Scientist: How does a helical protein grip a surface where greasy methionines lie among histidines, arginines and exposed backbone? That is the problem posed by this site on the copper chaperone PCu(A)C from Rhodobacterales.

The target sequence is: MTLLKCLMTASALALAAGAALADSEIAVKDAYARVSSAAARSGAIFMVIENHGTTDDRLVAAASDVSARTELHTHILGADGVMQMVAVKEGFPVPAHGTHILQRGADHVMLMGLTAPLVDGESVKLTLSFESGKTVELDVPVDSARTVAAPMDGQPMDGAMHSSH

The starting design, an 88-residue minibinder, is: DDIEEFESIYKGIMYALQQNDKELLKIYIEKMIEMIERLGFSEEFVEMFRELAEKVENVGNPFELFDDFYLVFFEVWEELMRRRRRRQ

This is the structural model for those sequences.
Amino acid sequence: MTLLKCLMTASALALAAGAALADSEIAVKDAYARVSSAAARSGAIFMVIENHGTTDDRLVAAASDVSARTELHTHILGADGVMQMVAVKEGFPVPAHGTHILQRGADHVMLMGLTAPLVDGESVKLTLSFESGKTVELDVPVDSARTVAAPMDGQPMDGAMHSSH
Amino acid sequence: DDIEEFESIYKGIMYALQQNDKELLKIYIEKMIEMIERLGFSEEFVEMFRELAEKVENVGNPFELFDDFYLVFFEVWEELMRRRRRRQ
Repeated sequence: MTLLKCLMTASALALAAGAALADSEIAVKDAYARVSSAAARSGAIFMVIENHGTTDDRLVAAASDVSARTELHTHILGADGVMQMVAVKEGFPVPAHGTHILQRGADHVMLMGLTAPLVDGESVKLTLSFESGKTVELDVPVDSARTVAAPMDGQPMDGAMHSSH
Repeated sequence: DDIEEFESIYKGIMYALQQNDKELLKIYIEKMIEMIERLGFSEEFVEMFRELAEKVENVGNPFELFDDFYLVFFEVWEELMRRRRRRQ
């Protein structure tokens, strides 16, 4: 009786401690927003999403006070060889100890029905919502002059060194 | 119909971007401007495509402008869909 009660008590504490450690830990890096012109009513946001936690998570929604609608989108190569824009209703997975990269020509956040111009050098407030119930609020700088894909960790340096000659 | 015309021009532009073909890209940009003007879109739409045409002249690889074209196409698409819903 007494030994079994001690084991059950210890097991309950271990379960409680395990539950407290089983979580996602979301960080967002290198976020920026882009528009095609000052008159544009749409924009795109790119970023790197990191999960430093022990539980998988998923970006499922985004919102901004500067847009009437905010959606998760990607590009796919259609059967006719032409790139197509599609909404990603299931959202973007961010595995435990992993990353998800939103980059030009691929996954991104789409701002639609902008209520005010997006001006280079200013910031846009963005709220990200995750499947776990976590939210992340960002001040995203507008940088439409960035004409290349966002920098990505793990980009091979060998390609640049080998191209020198 | 207007949707089919838009899709045809959209495909032409995306193909020209993938082929790095500035001259073909300019041809399709003018086709889009002609459609926009004929349909009576506001002058901001024409200005967006005029800005894209100028950017095409100034870049080494026009595929760098893919997202700019994508954003402007999305705005044209949204306006076409808004007008179709009004006409039923």

Colleague: Every structure and binding outcome here is a computed prediction, with no assay behind it. Each mutant is built on, and compared with, the best design so far, the incumbent.

Scientist: What about aspartate in place of Glu64 and leucine in place of Phe66 in the binder's fourth helix? Glu64 makes a backbone hydrogen bond with target Arg104, and Phe66 rests on target His75, Met83 and Gly105.

Colleague: Predicted binding is about the same, so the starting design stays. The backbone bond switches to target Arg34, and Leu66 finds no lasting partner. Either mutation could be masking the other's effect.

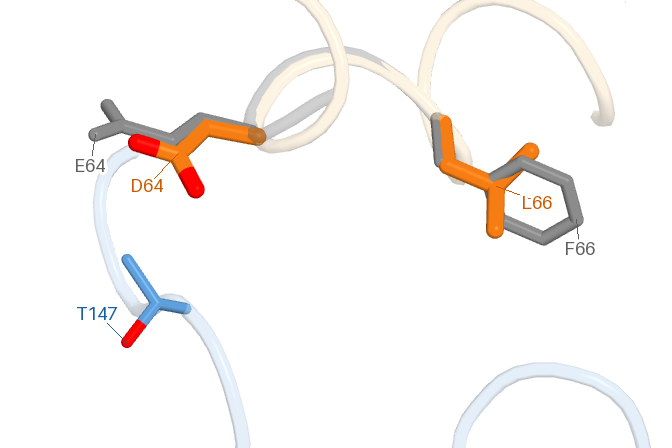
Aspartate in place of Glu64 and leucine in place of Phe66 near target Thr147, with the old binder laid onto the new pose, old side chains gray, new ones orange and target residues blue. These views use one predicted model apiece and draw its polar contacts as dashes; the discussion ignores those that don't recur across predictions.

Scientist: And arginine in place of Lys11, with lysine in place of Leu71? Lys11 touches target Val82, while Leu71 sits against target Val35, Gly43 and Met110.

Colleague: That mutant is predicted to bind far worse, and it cannot be placed reliably on the target. Burying a charge in Leu71's nonpolar niche is a plausible cause, though the mutations are not separated.

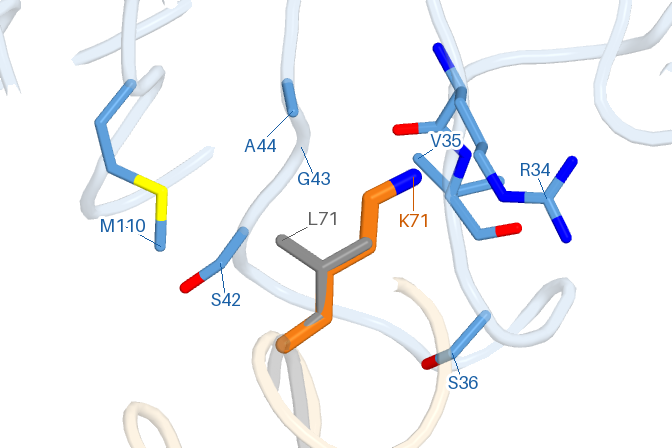
Lysine in place of Leu71, overlaid on the earlier pose near target Val35, Gly43 and Met110.

Scientist: What does alanine in place of Arg87 do? That arginine, at the binder's tail, has no persistent contact with the target.

Colleague: Expected binding is essentially unchanged, and the incumbent stands. The alanine makes no lasting contact either.

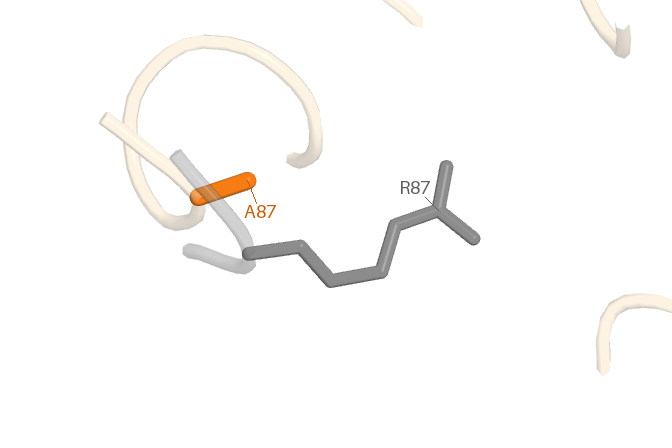
Alanine in place of Arg87, with no target residue near enough to draw.

Scientist: In the first helix, suppose we put isoleucine in place of Met14 and arginine in place of Tyr15. Met14 grazes target Met83, and Tyr15 has no regular partner.

Colleague: This is expected to be a stronger binder, and it becomes the incumbent. Ile14 lies against target Val82 and Met83, and Arg15 also reaches Val82, although binder Leu71 loses target Val35. Together they probably cover that hydrophobic pair more fully.

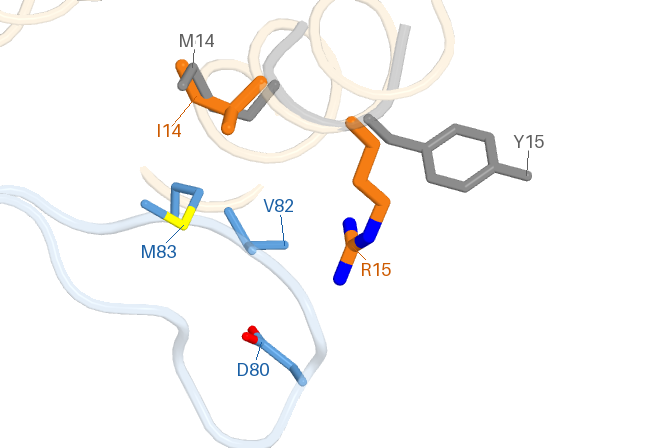
Isoleucine in place of Met14 and arginine in place of Tyr15, beside target Asp80, Val82 and Met83.

Scientist: What about leucine in place of Phe66 alone? The ring still meets target His75, Met83 and Gly105.

Colleague: The mutant is predicted to bind far better and takes over. Leu66 keeps His75 and Met83 but leaves Gly105, and binder Glu51 gains a hydrogen bond to target Ser37. The smaller side chain may let the helices settle more comfortably. Since it brought no gain alongside Asp64 in the starting design, its benefit seems to depend on context.

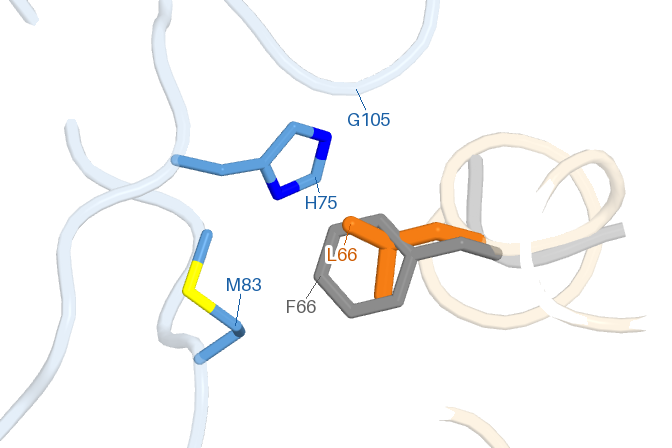
Leucine in place of Phe66, with target His75, Met83 and Gly105.

Scientist: Take glutamate in place of Lys11 and threonine in place of Glu75. Lys11 now forms a salt bridge with target Asp80 besides touching Val82. Glu75 lies along target Ala40, Arg41 and Ser42, hydrogen bonding to the backbone of the latter two.

Colleague: A weaker binder is expected, so neither is kept. Glu11 puts a negative charge beside Asp80, and Thr75 holds only Arg41. Repulsion and the lost Ser42 bond could both contribute, despite a new salt bridge from binder Glu44 to Arg41.

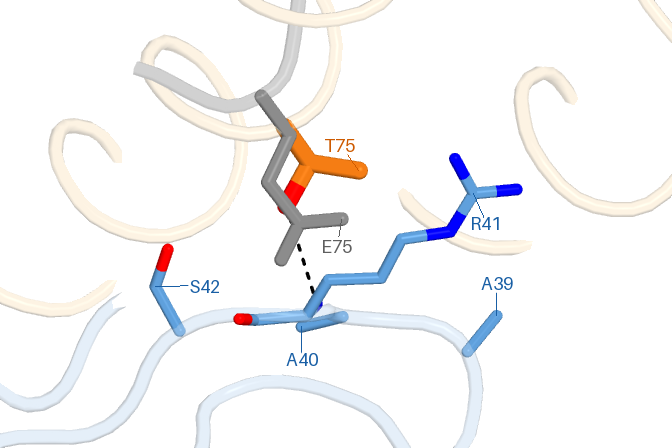
Threonine in place of Glu75, beside target Ala40, Arg41 and Ser42.

Scientist: How about leucine in place of Ile14 and glutamine in place of Tyr70? Ile14 covers target Val82 and Met83. Tyr70 spans target His75, Met83, Gln84 and Met85, and hydrogen bonds to Met83's backbone.

Colleague: It is predicted to bind far worse and is dropped. Leu14 retains only Val82, and Gln70 only His75. The pose shifts, and binder Gln18 loses its hydrogen bonds to the backbone of target Gly81 and Met83. Both mutations uncover Met83, which may loosen the grip on that whole strand.

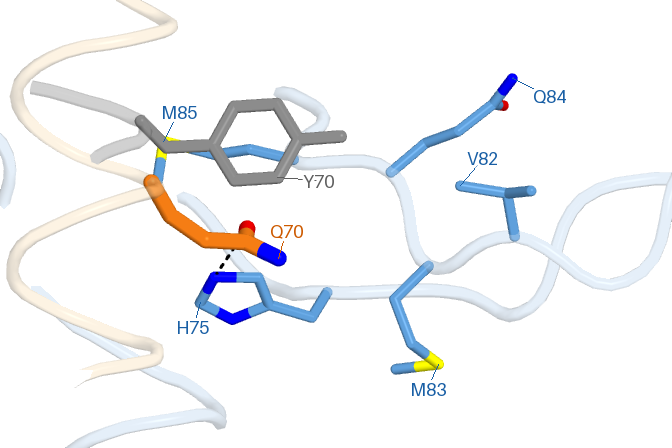
Glutamine in place of Tyr70, with target His75, Met83, Gln84 and Met85.

Scientist: And serine in place of Ile14, with lysine in place of Glu64? That involves the same contacts with target Val82 and Met83, plus the backbone bond with target Arg104.

Colleague: Expect a much weaker binder, with the incumbent unchanged. Ser14 touches Val82 and hydrogen bonds to Met83's backbone, but binder Gln18 loses its own bond there. Lys64 meets target Val148 and gives up Arg104. Less hydrophobic cover and an added positive charge near an arginine are both suspects.

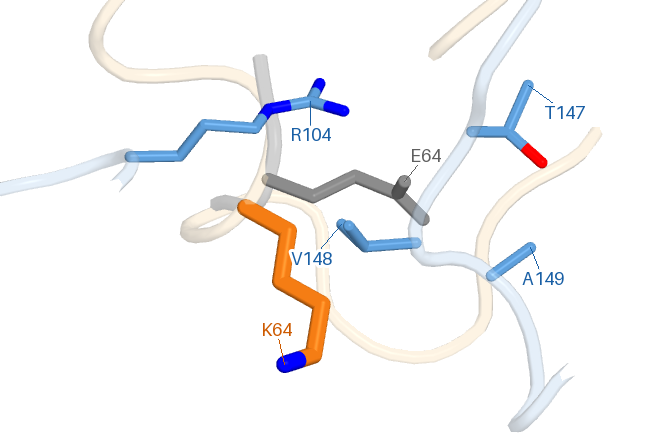
Lysine in place of Glu64, near target Arg104 and Val148.

Scientist: What happens with tyrosine in place of Glu78, which now only brushes target Arg69?

Colleague: The prediction is that it binds worse, so Glu78 stays. The tyrosine finds no stable partner. The contacts explain little, though the acid may attract Arg69 from a distance.

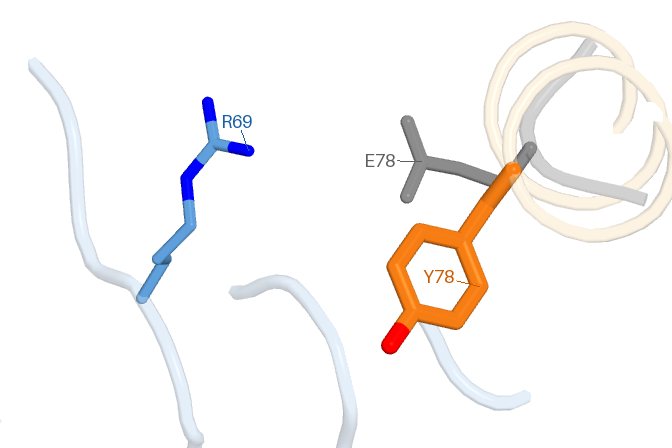
Tyrosine in place of Glu78, near target Arg69.

Scientist: Consider methionine in place of Lys55 and aspartate in place of Glu75. Lys55, in the third helix, hydrogen bonds to the backbone of target Ser36 and sits near target Arg34. Glu75 holds the target loop from Ala40 to Ser42.

Colleague: This pair is predicted to bind better, and both carry forward. Met55 leans on Ser36, while Asp75 keeps the backbone bond to Arg41 and hydrogen bonds to Ser42. Binder Asp68 gains a salt bridge to target Arg104. Removing a positive charge near Arg34 may help, but the credit cannot be divided.

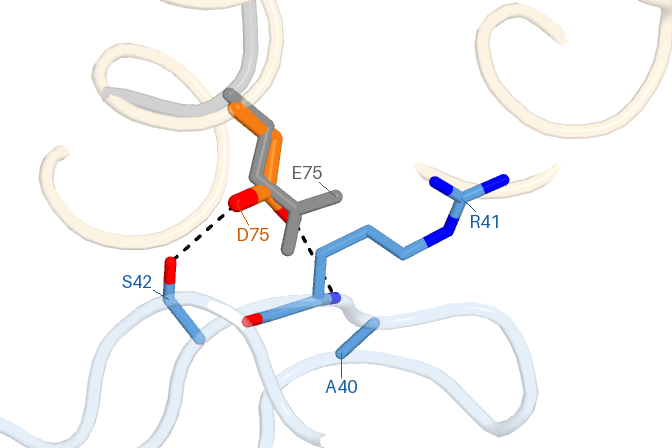
Aspartate in place of Glu75, with target Ala40, Arg41 and Ser42.

Scientist: What of alanine in place of Leu52 and aspartate in place of Tyr70? Leu52 skims target Ser36, and Tyr70 still spans target His75 and Met83 through Met85.

Colleague: The mutant is expected to be a weaker binder and is set aside. Ala52 has no consistent contact. Asp70 hydrogen bonds to His75 and touches Met85 but loses Met83 and Gln84, while binder Asp67 loses its bond to His75. A small acid probably cannot cover what the ring does.

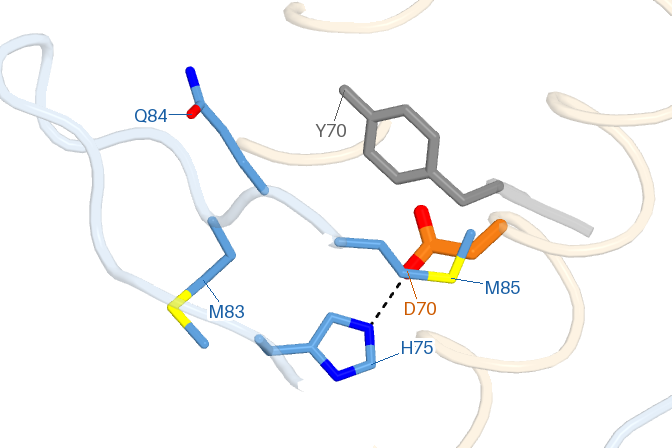
Aspartate in place of Tyr70, among target His75, Met83, Gln84 and Met85.

Scientist: Suppose we put tryptophan in place of Glu44 and phenylalanine in place of Leu66. Glu44 touches target Ala39 and pairs with Arg41, and Leu66 contacts target His75 and Met83.

Colleague: It is predicted to bind far worse, so the incumbent holds. Trp44 touches Ala39 and Arg41 but cannot form the salt bridge. Phe66 keeps only Met83, and binder Phe63 loses that methionine. This fits the earlier preference for leucine, although the tryptophan may share the blame.

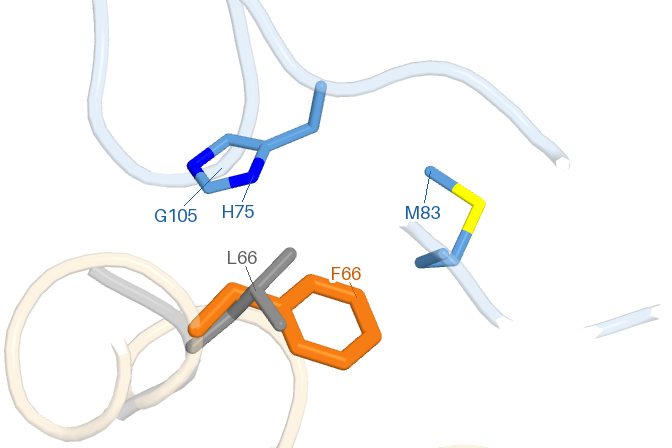
Phenylalanine in place of Leu66, with target His75, Met83 and Gly105.

Scientist: And arginine in place of Lys11, with leucine in place of Asp67? Lys11 engages target Asp80 and Val82. Asp67 touches target Phe46 and Arg104, and hydrogen bonds to His75 and the backbone of Gly105.

Colleague: That one is expected to be a weaker binder and is not kept. Arg11 preserves the salt bridge but loses Val82. Leu67 nestles against target Ala44, Phe46 and His108, and binder Tyr70 slips off His75. The new packing may not repay the lost hydrogen bonds.

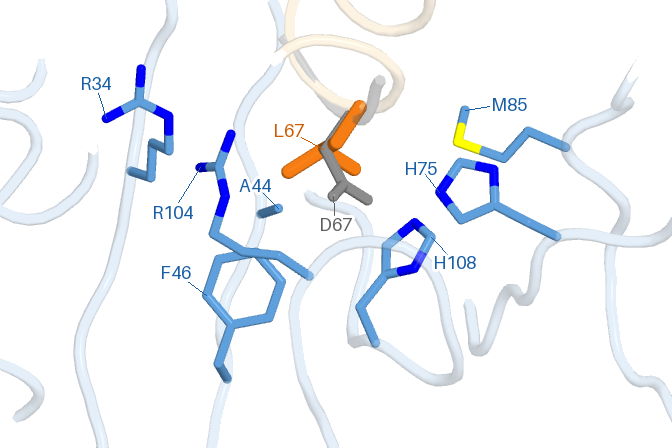
Leucine in place of Asp67, near target Ala44, Phe46, His75 and His108.

Scientist: What if leucine in place of Asp67 comes with phenylalanine in place of Leu65? Asp67 has those same partners, and Leu65 lightly touches target Arg34 and Arg104.

Colleague: Again it is predicted to bind worse, and the incumbent remains. Phe65 stays peripheral. Leu67 contacts target Ala44, Phe46, His75 and His108, and binder Tyr70 again leaves His75. The shared mutation suggests that position 67 needs a hydrogen bond acceptor, though it never appears alone.

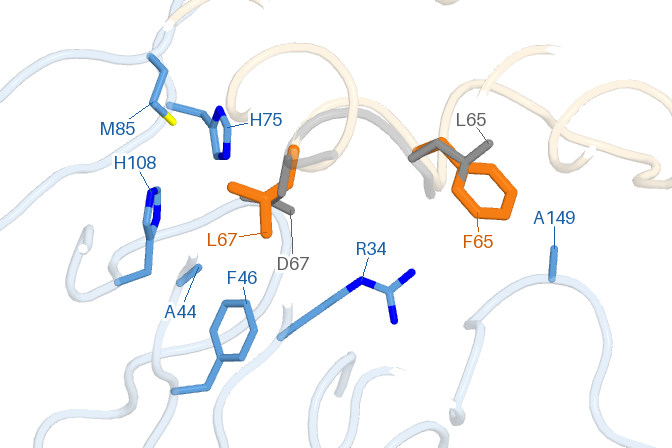
Leucine in place of Asp67 and phenylalanine in place of Leu65, near target Arg34, Phe46, His75 and His108.

Scientist: And aspartate in place of Glu64 by itself? Glu64 has its backbone bond with target Arg104 and also touches target Val148.

Colleague: Predicted binding hardly moves, so Glu64 stays. Asp64 loses Val148 but keeps the backbone bond, which presumably depends little on side chain length.

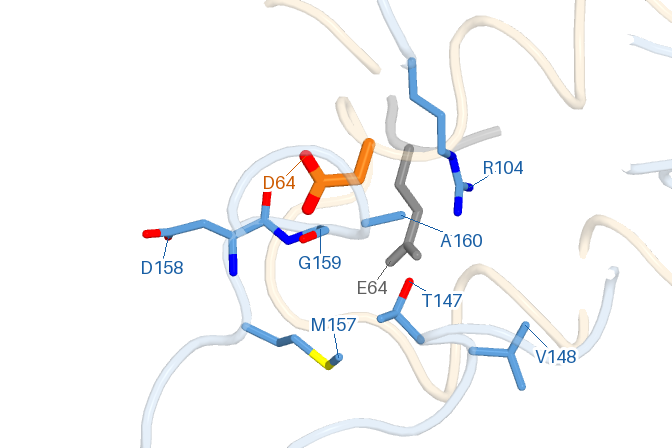
Aspartate in place of Glu64, near target Arg104, Thr147 and Val148.

Scientist: Which design comes out best?

Colleague: The incumbent carrying Ile14, Arg15, Met55, Leu66 and Asp75. It is predicted to bind far better than the start, with a confidently modelled interface.

Its sequence is: DDIEEFESIYKGIIRALQQNDKELLKIYIEKMIEMIERLGFSEEFVEMFRELAEMVENVGNPFELLDDFYLVFFDVWEELMRRRRRRQ

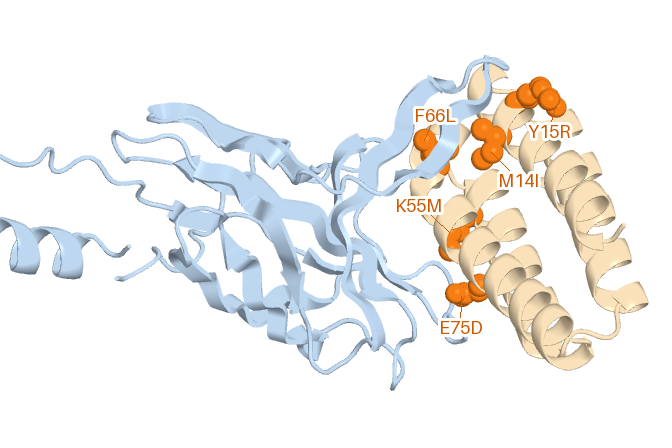
The final complex, with the target pale blue, the binder pale orange and side chains that differ from the start as orange spheres.

Scientist: So what does this target want from a binder?

Colleague: The predictions favor close hydrophobic cover of the target's Val82, Met83 and His75, supplied by binder Ile14, Leu66 and Tyr70, with Gln18 hydrogen bonding to the target backbone. Binder Leu71 and Phe74 cover target Met110. The clearest single preference is leucine over phenylalanine at 66, once Ile14 and Arg15 are present.

Around that core, they favor acids at binder positions 44, 68 and 75, facing the target's arginines, with Asp67 bonding to target His75 and Glu78 retained. A positive residue at 11 suits target Asp80, and a neutral one at 55 appears to suit the neighborhood of target Arg34.

They disfavor lysine at 71, small polar residues at 14 or 70, leucine at 67 and like charges facing each other, although those lessons all come from paired mutations.